Substitutions in an antibody Fv directed at a bacterial glutaredoxin

A phenylalanine, lying with a proline between two cysteines, marks the site studied here on a glutaredoxin from a Planctomycetota bacterium. Around its ring, helices and loops present a mixture of hydrophobic side chains, tyrosines and arginines.

The target sequence is: MRRMSKQQKTPVRMYSIPYCPFCVGAKQMLDELQIQYEDIDISGEPDRRAFTAQILPGHYSAPLILIGDEPIGGYDELRALHGGGELLPRIFEDA

The starting binder, an antibody Fv, is: VH: EVQLVESGGGLVQPGGSLRLSCAASGYTFTSYVMNWVRQAPGKGLEWVGWILTGTGIPTYAADFKRRFTFSLDTSKSTAYLQMNSLRAEDTAVYYCAKMSHNGSDDPEESHVWGQGTLVTVSS VL: DIQMTQSPSSLSASVGDRVTITCSASQDVSQDLNWYQQKPGKAPKVLIYFASYLQSGVPSRFSGSGSGTDFTLTISSLQPEDFATYYCQQDWSDPETFGQGTKVEIK

Here is the predicted structure of the unmutated complex.
């Protein structure tokens, strides 16, 4: 049933800063795709670059996005997954 | 090499309109933020807004929301600033700028400014 | 809006002097604070981003420090080419705002 194709099987988390342009873009993209995600505001972290790098080595910026337990990166990586047709299959397991 | 080249400035009467262009090269245009900043003669820098070039999402400083519109032609790697209902206080050099956000040190995230284009609003 | 106040508005110094410019934000901007150098007739050039990170190609005599509301740009040994106006800018929230500038003149 078409409504069941929107059943999300994989949780998505985003570590974000409210006024970061890339965070705005990523949130809008996820919203338009009807992907539910947990938005974790890291504005209060004393060392935001170190915080993200502990989760994904070499990633020093917001957003930092995880599909399940896998950190995929930020805005560019999200766009690349969607443009390659790989984003929705990872999140929605349609039969 | 990242380059930004503004054009379209000139002399315009109050109430008039101009469209500025910002031609970008040397990086993936649609993956970044384009900022617009202006500087009145002898004055400091004033942020006009930004546009996220991959989605077209704009953000404007409050004073410009109703009179200025950002747009893009991604096939030409070009951002536009449409200015309407111009006033004498809009006289400034207008810059486009690719600005780094969120503390990234990726070379493609580096700050690059164009050389500016002068807009003069005078009777 | 977050107001950025620079101090001093201008200063004169000799080559070799240590120069310190401060920037105060009216609200907490975390580390989202950049420093720019602008020479007459030229576009601004970034020196420091994210409060303390030196932009590639900028001499190491430039440094930035601070977090929250109080930030400092330091030039450890002023050179003749450092004659310019310096601006701080917060990019923590919209509208992004600049300080009023600090003009550094060489004696």
């Amino acid at each position: 049933m078409r409504r069941m194709s929107k059943q999300q099987k994989t949780p998505v988390r985003m570590y974000s800063i409210p006024y970061c342009p890339f965070c705005v873009g990523a949130k809008q993209m996820l919203d338009e795709l009807q992907i539910q995600y947990e938005d974790i505001d890291i504005s209060g972290e004393p060392d935001r670059r170190a915080f993200t790098a502990q989760i994904l080595p070499g990633h020093y910026s917001a957003p930092l996005i995880l599909i399940g337990d896998e950190p995929i990166g930020g805005y560019d990586e999200l766009r690349a997954l969607h443009g390659g047709g790989e984003l929705l299959p990872r999140i929605f397991e349609d039969a | 090499e990242v380059q930004l080249v503004e054009s379209g400035g000139g002399l315009v009467q109050p109430g008039g309109s101009l469209r500025l262009s910002c031609a970008a090269s040397g990086y993936t245009f649609t993956s970044y933020v384009m900022n617009w900043v202006r500087q009145a003669p002898g004055k400091g820098l004033e942020w006009v807004g930004w546009i996220l070039t991959g989605t077209g999402i704009p953000t404007y400083a409050a004073d410009f929301k109703r009179r200025f519109t950002f747009s893009l032609d991604t096939s030409k790697s070009t951002a536009y600033l449409q200015m309407n209902s111009l006033r004498a206080e809009d006289t400034a050099v207008y810059y486009c700028a690719k600005m780094s956000h969120n503390g990234s040190d990726d070379p493609e995230e580096s700050h690059v400014w164009g050389q500016g284009t002068l807009v003069t609003v005078s009777s | 809006d977050i107001q950025m106040t620079q101090s001093p508005s201008s200063l004169s110094a000799s080559v070799g002097d240590r120069v310190t410019i401060t920037c105060s934000a009216s609200q907490d901007v975390s580390q989202d604070l950049n420093w720019y150098q602008q020479k007459p007739g030229k576009a601004p050039k970034v020196l420091i981003y994210f409060a303390s990170y030196l932009q590639s190609g900028v001499p190491s005599r430039f440094s930035g420090s601070g977090s929250g509301t109080d930030f400092t740009l330091t030039i450890s040994s002023l050179q003749p080419e450092d004659f310019a106006t310096y601006y701080c800018q917060q990019d923590w929230s919209d509208p992004e705002t600049f300080g009023q500038g600090t003009k550094v003149e060489i004696k």

All structures and effects on binding are computed estimates, and none has been tested by experiment. Numbering runs sequentially along each chain and follows no antibody convention.

1. With heavy-chain V33W, the predicted association with the target deteriorates sharply. Val33, in CDR-H1, rests against target Pro21 and Phe22, whereas the tryptophan variant cannot be placed reliably on the target. A compact valine suits these closely spaced rings, and an indole is probably too bulky for the space. The starting design remains the current lead.

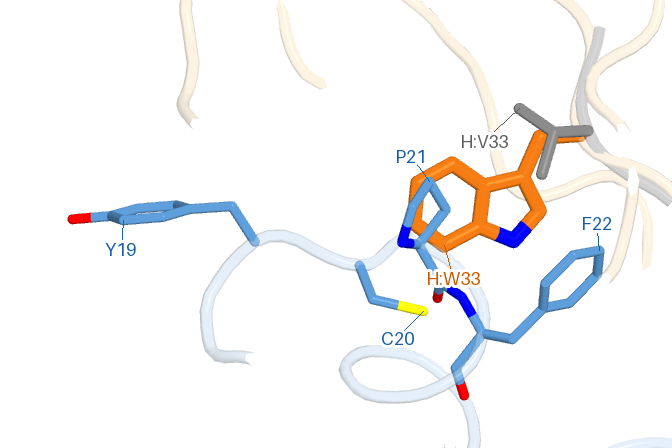
Heavy-chain V33W is laid onto the earlier pose, with the old side chain gray, the new one orange and target Tyr19, Cys20, Pro21 and Phe22 blue. Each close-up shows one of several predicted models, with close polar atoms joined by dashes; the text counts only contacts that most of the models share.

2. Light-chain W92F is probably indistinguishable from the current lead in predicted binding and is not kept. Either aromatic residue at this CDR-L3 position lies against target Ile17 and Ser43, and in the variant light-chain Asp94 also meets target Tyr19. The smaller ring appears sufficient to cover this patch.

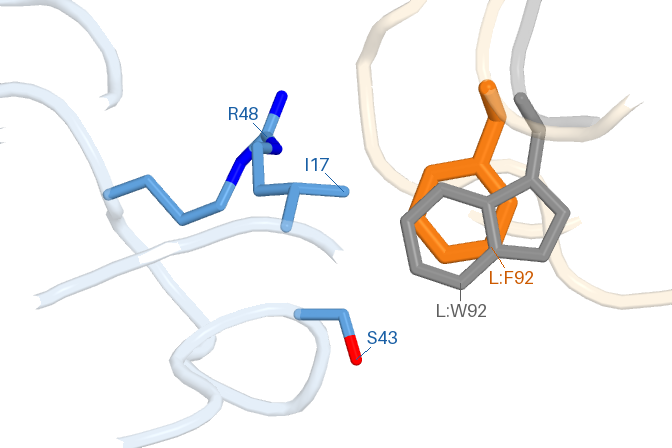
Light-chain W92F is shown with target Ile17, Ser43 and Arg48.

3. For heavy-chain N102P, the computed outcome is a binder far looser than the current lead, and it is discarded. Asn102, in CDR-H3, contacts target Cys20, but with proline no dependable complex emerges. Proline restricts the backbone and removes its amide hydrogen, which may distort the loop.

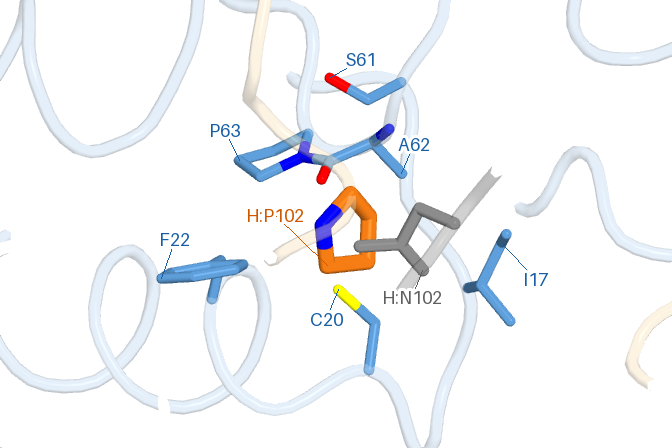
Heavy-chain N102P is overlaid on the earlier pose near target Cys20, Phe22 and Ser61.

4. The heavy-chain S31K variant behaves in the model as a severely compromised binder and is set aside. Ser31, in CDR-H1, lightly brushes target Phe22, Tyr75, Asp76 and Arg79, while the lysine variant has no well-defined placement. Although lysine could in principle pair with the aspartate, its length, or its charge near the arginine, may be unsuitable.

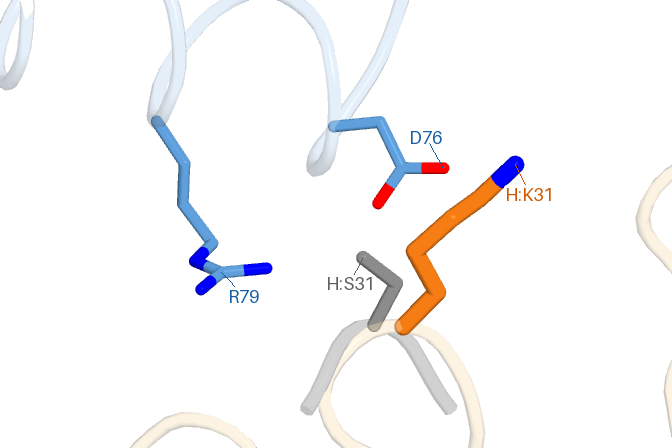
Heavy-chain S31K is overlaid on the earlier pose beside target Asp76 and Arg79.

5. Relative to the current lead, heavy-chain L52M + light-chain S93P makes the predicted interaction much weaker, and neither substitution is kept. Heavy-chain Leu52, in CDR-H2, sits against target Phe22 and Tyr75, and light-chain Ser93, in CDR-L3, against target Tyr19. The variant's contacts are too uncertain to describe. A flexible methionine might fit the aromatic surface less well, or proline might bend its loop, but their effects cannot be separated.

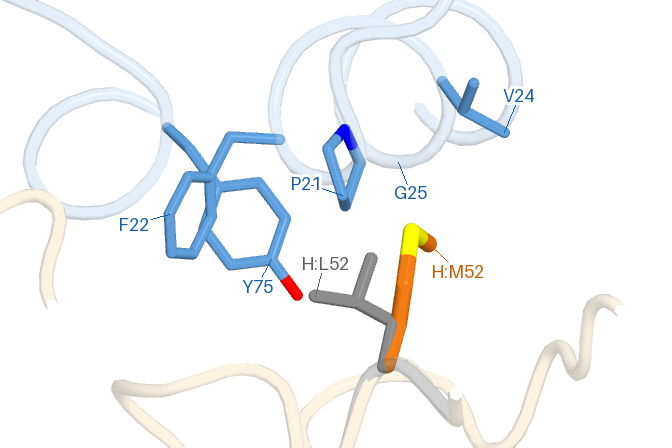
Heavy-chain L52M is overlaid on the earlier pose among target Pro21, Phe22, Val24 and Tyr75.

6. With light-chain S93Y, the modeled association seems to deteriorate greatly, so serine stays. Ser93 lies against target Tyr19, and the variant finds no convincing arrangement on the target. Neighboring tyrosines can stack, but there may be too little room here for another ring.

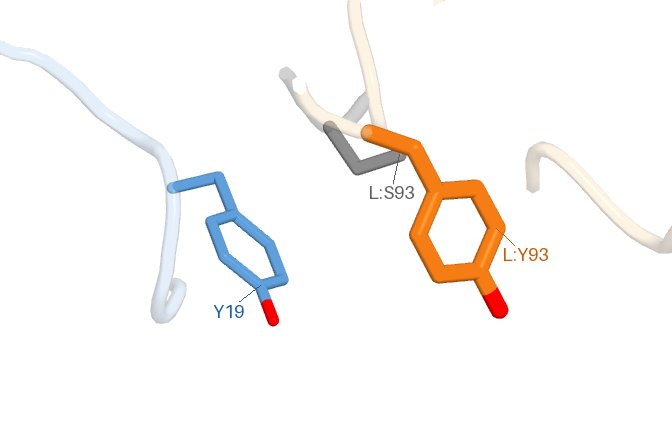
Light-chain S93Y is overlaid on the earlier pose next to target Tyr19.

7. Heavy-chain T30V is predicted to bind far more loosely than the current lead and is dropped. Thr30, in CDR-H1, has a backbone hydrogen bond with target Arg79, whereas the valine variant cannot be positioned with confidence. A backbone contact does not readily explain so large a loss. Because valine resembles threonine in shape, the missing hydroxyl may matter for solvation or loop conformation.

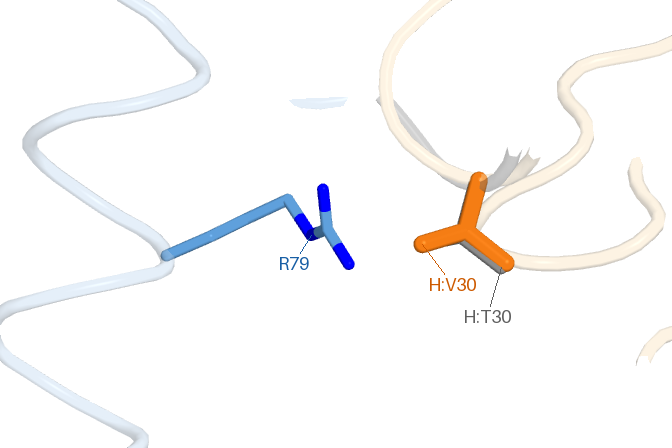
Heavy-chain T30V is overlaid on the earlier pose beside target Arg79.

8. For heavy-chain T55S + N102D, the computed outcome is a binder likely tighter than the current lead, which it replaces. Position 55, in CDR-H2, grazes target Tyr75 both before and after. Position 102 exchanges its contact with target Cys20 for light contacts with target Arg49, Tyr60 and Ser61, while heavy-chain Asp105 loses its salt bridge to that arginine. An aspartate may suit the nearby positive charge, but the contacts offer no clear explanation, and neither substitution can be credited alone.

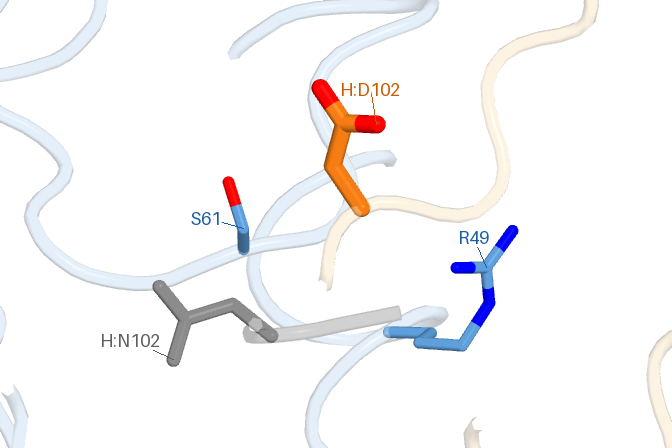
Heavy-chain N102D is shown with target Arg49 and Ser61, the old binder laid onto the new pose.

9. The heavy-chain P58T variant behaves in the model as an improved binder and becomes the current lead. Neither residue at this CDR-H2 position maintains contact with the target, so any benefit is presumably indirect. Removing proline may relax the backbone beside heavy-chain Ile57, which meets target Val24 and Gln28.

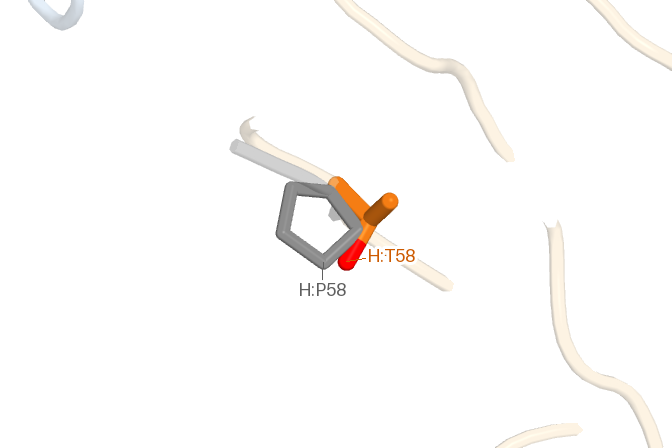
Heavy-chain P58T is shown with no target residue close enough to draw.

10. Relative to the current lead, heavy-chain D102N makes the predicted interaction neither stronger nor weaker, and aspartate is retained. Its glancing contacts with target Arg49, Tyr60 and Ser61 give way to equally light ones with target Ile17, Cys20, Arg48, Ser61 and Ala62. A hydrogen bond present in the lead, from heavy-chain Ser31 to target Asp76, also disappears. This reversal suggests that the negative charge is dispensable and that T55S may have contributed in step 8, although the background now differs.

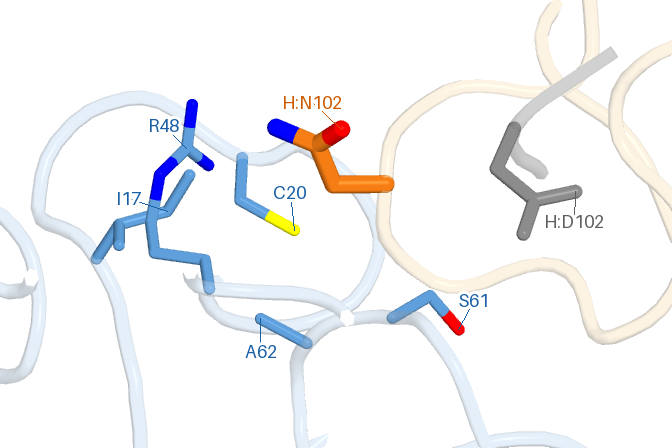
Heavy-chain D102N is shown with target Ile17, Cys20, Arg48 and Ser61, the old binder laid onto the new pose.

11. With light-chain D91N, the predicted association seems to hold, and the lead is unchanged. This CDR-L3 position has no persistent target contact in either form, which may be why its charge matters little. Heavy-chain Asp102 gains a backbone hydrogen bond with target Arg49, without evident benefit.

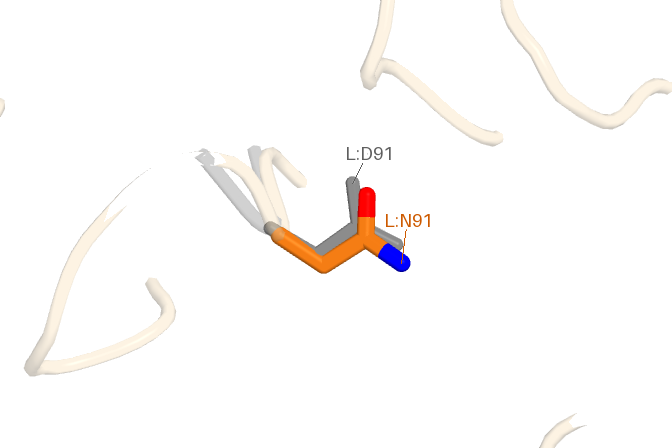
Light-chain D91N is shown with no target residue within drawing distance.

12. Heavy-chain T30Q + H101P is probably indistinguishable from the current lead in modeled affinity and is not carried forward. Gln30 preserves the backbone hydrogen bond with target Arg79, which, set against the valine result, suggests a preference for polar residues. In CDR-H3, Pro101 keeps the histidine's contact with target Phe22 but lacks its hydrogen bond to target Asp76. That bond appears expendable, although the substitutions could be offsetting each other.

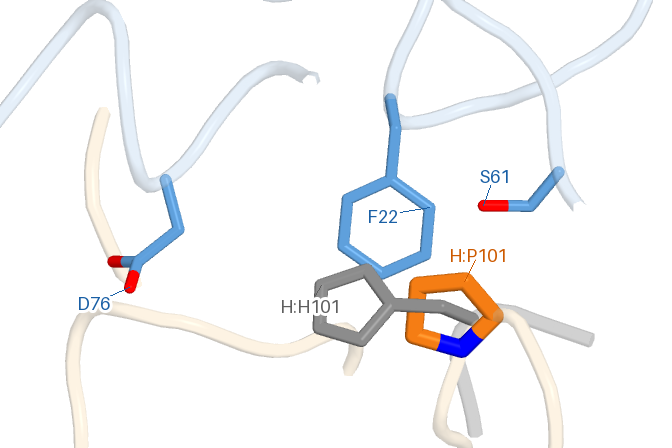
Heavy-chain H101P is shown with target Phe22, Ser61 and Asp76.

13. For light-chain Y49Q, the prediction is a binder likely tighter than the current lead, and the variant takes its place. Neither tyrosine nor glutamine at this framework position engages the target steadily, so direct contacts do not explain the gain. The slimmer side chain might help to position adjacent light-chain Phe50, which lies against target Arg48 and Arg49.

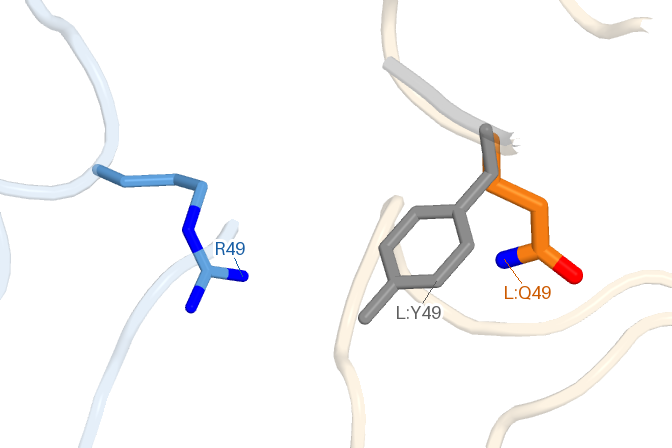
Light-chain Y49Q is shown with target Arg49.

14. The heavy-chain G103S variant behaves in the model as the equal of the current lead and is not adopted. Gly103, in CDR-H3, has a backbone hydrogen bond with target Arg49, whereas serine only skims that residue. Light-chain contacts with the same arginine may make the loss tolerable.

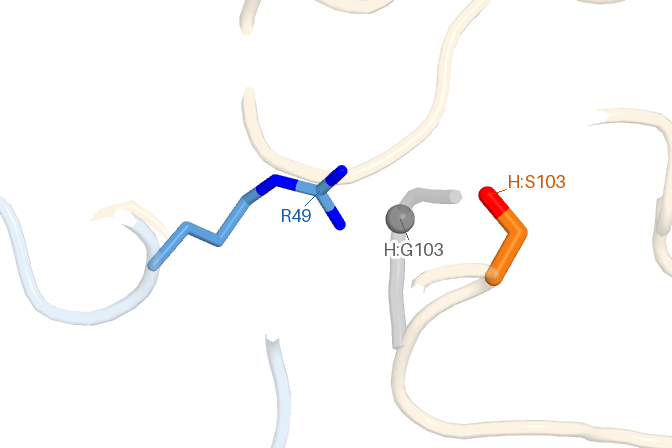
Heavy-chain G103S is shown with target Arg49, the old binder laid onto the new pose.

15. Relative to the current lead, heavy-chain V33Y makes the predicted interaction much weaker, so valine stays. Tyrosine still contacts target Pro21 and Phe22, while heavy-chain Leu52 newly reaches target Pro21 and light-chain Asp94 reaches target Tyr19. These added contacts do not account for the loss. Together with the tryptophan result, it suggests that a large aromatic residue here strains the fit even when it can be accommodated.

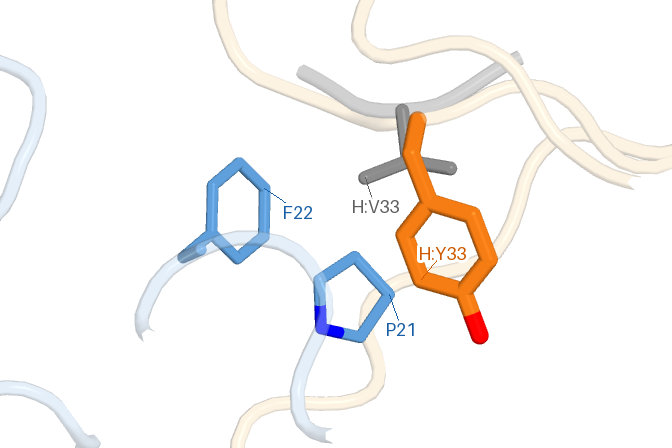
Heavy-chain V33Y is shown with target Pro21 and Phe22.

16. With light-chain S30Y, the computed association seems to hold, and the lead stands. Ser30, in CDR-L1, has only marginal contact with target Arg48 in the lead, while tyrosine settles against target Ser43 and Gly44. Light-chain Phe50 meanwhile loses its contact with target Arg48, so the gain and loss may cancel.

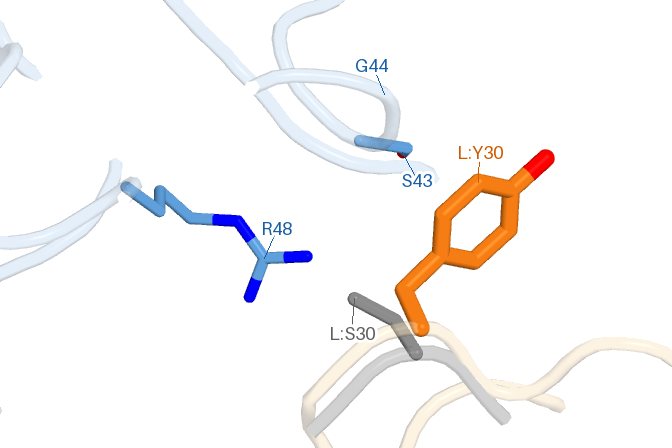
Light-chain S30Y is shown with target Ser43, Gly44 and Arg48.

The best design overall carries heavy-chain T55S + P58T + N102D and light-chain Y49Q, and it is predicted to bind far better than the starting Fv, with a confidently modeled interface.

Its sequence is: VH: EVQLVESGGGLVQPGGSLRLSCAASGYTFTSYVMNWVRQAPGKGLEWVGWILTGSGITTYAADFKRRFTFSLDTSKSTAYLQMNSLRAEDTAVYYCAKMSHDGSDDPEESHVWGQGTLVTVSS VL: DIQMTQSPSSLSASVGDRVTITCSASQDVSQDLNWYQQKPGKAPKVLIQFASYLQSGVPSRFSGSGSGTDFTLTISSLQPEDFATYYCQQDWSDPETFGQGTKVEIK

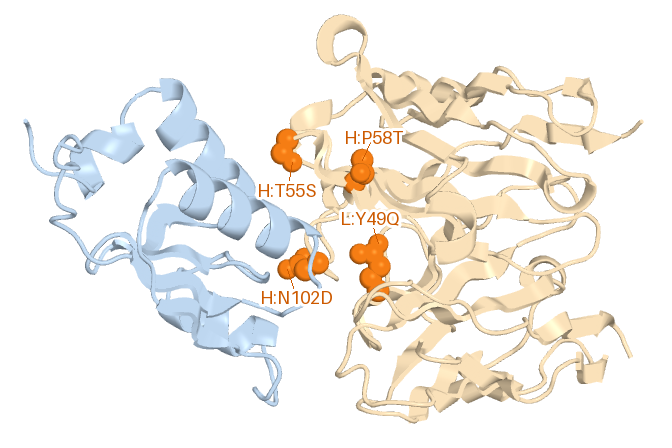
The whole final complex shows the target in pale blue, the binder in pale orange and the side chains that differ from the start as orange spheres.

The predictions favor a binder that fits closely around target Pro21 and Phe22, using hydrophobic heavy-chain Val33, Trp50 and Leu52 together with the ring of heavy-chain His101. Heavy-chain Ile57 extends this surface to target Val24 and Gln28. At its edge, a polar residue at heavy-chain position 30 and a small serine at 31 suit target Arg79 and Asp76. Either aspartate or asparagine serves at heavy-chain position 102.

Target Arg48 and Arg49 are met by acidic and aromatic partners, namely light-chain Asp32, Phe50 and Tyr53, along with a backbone hydrogen bond from heavy-chain Gly103. An aromatic ring at light-chain position 92 covers target Ile17 and Ser43, and a small serine next to it fits against target Tyr19.

The predictions disfavor large aromatics at heavy-chain position 33 and light-chain position 93, as well as valine at 30, lysine at 31 and proline at 102 in the heavy chain. They favor preserving the central contacts while adjusting their neighbors, with polar residues such as heavy-chain Thr58 and light-chain Gln49 just outside the interface.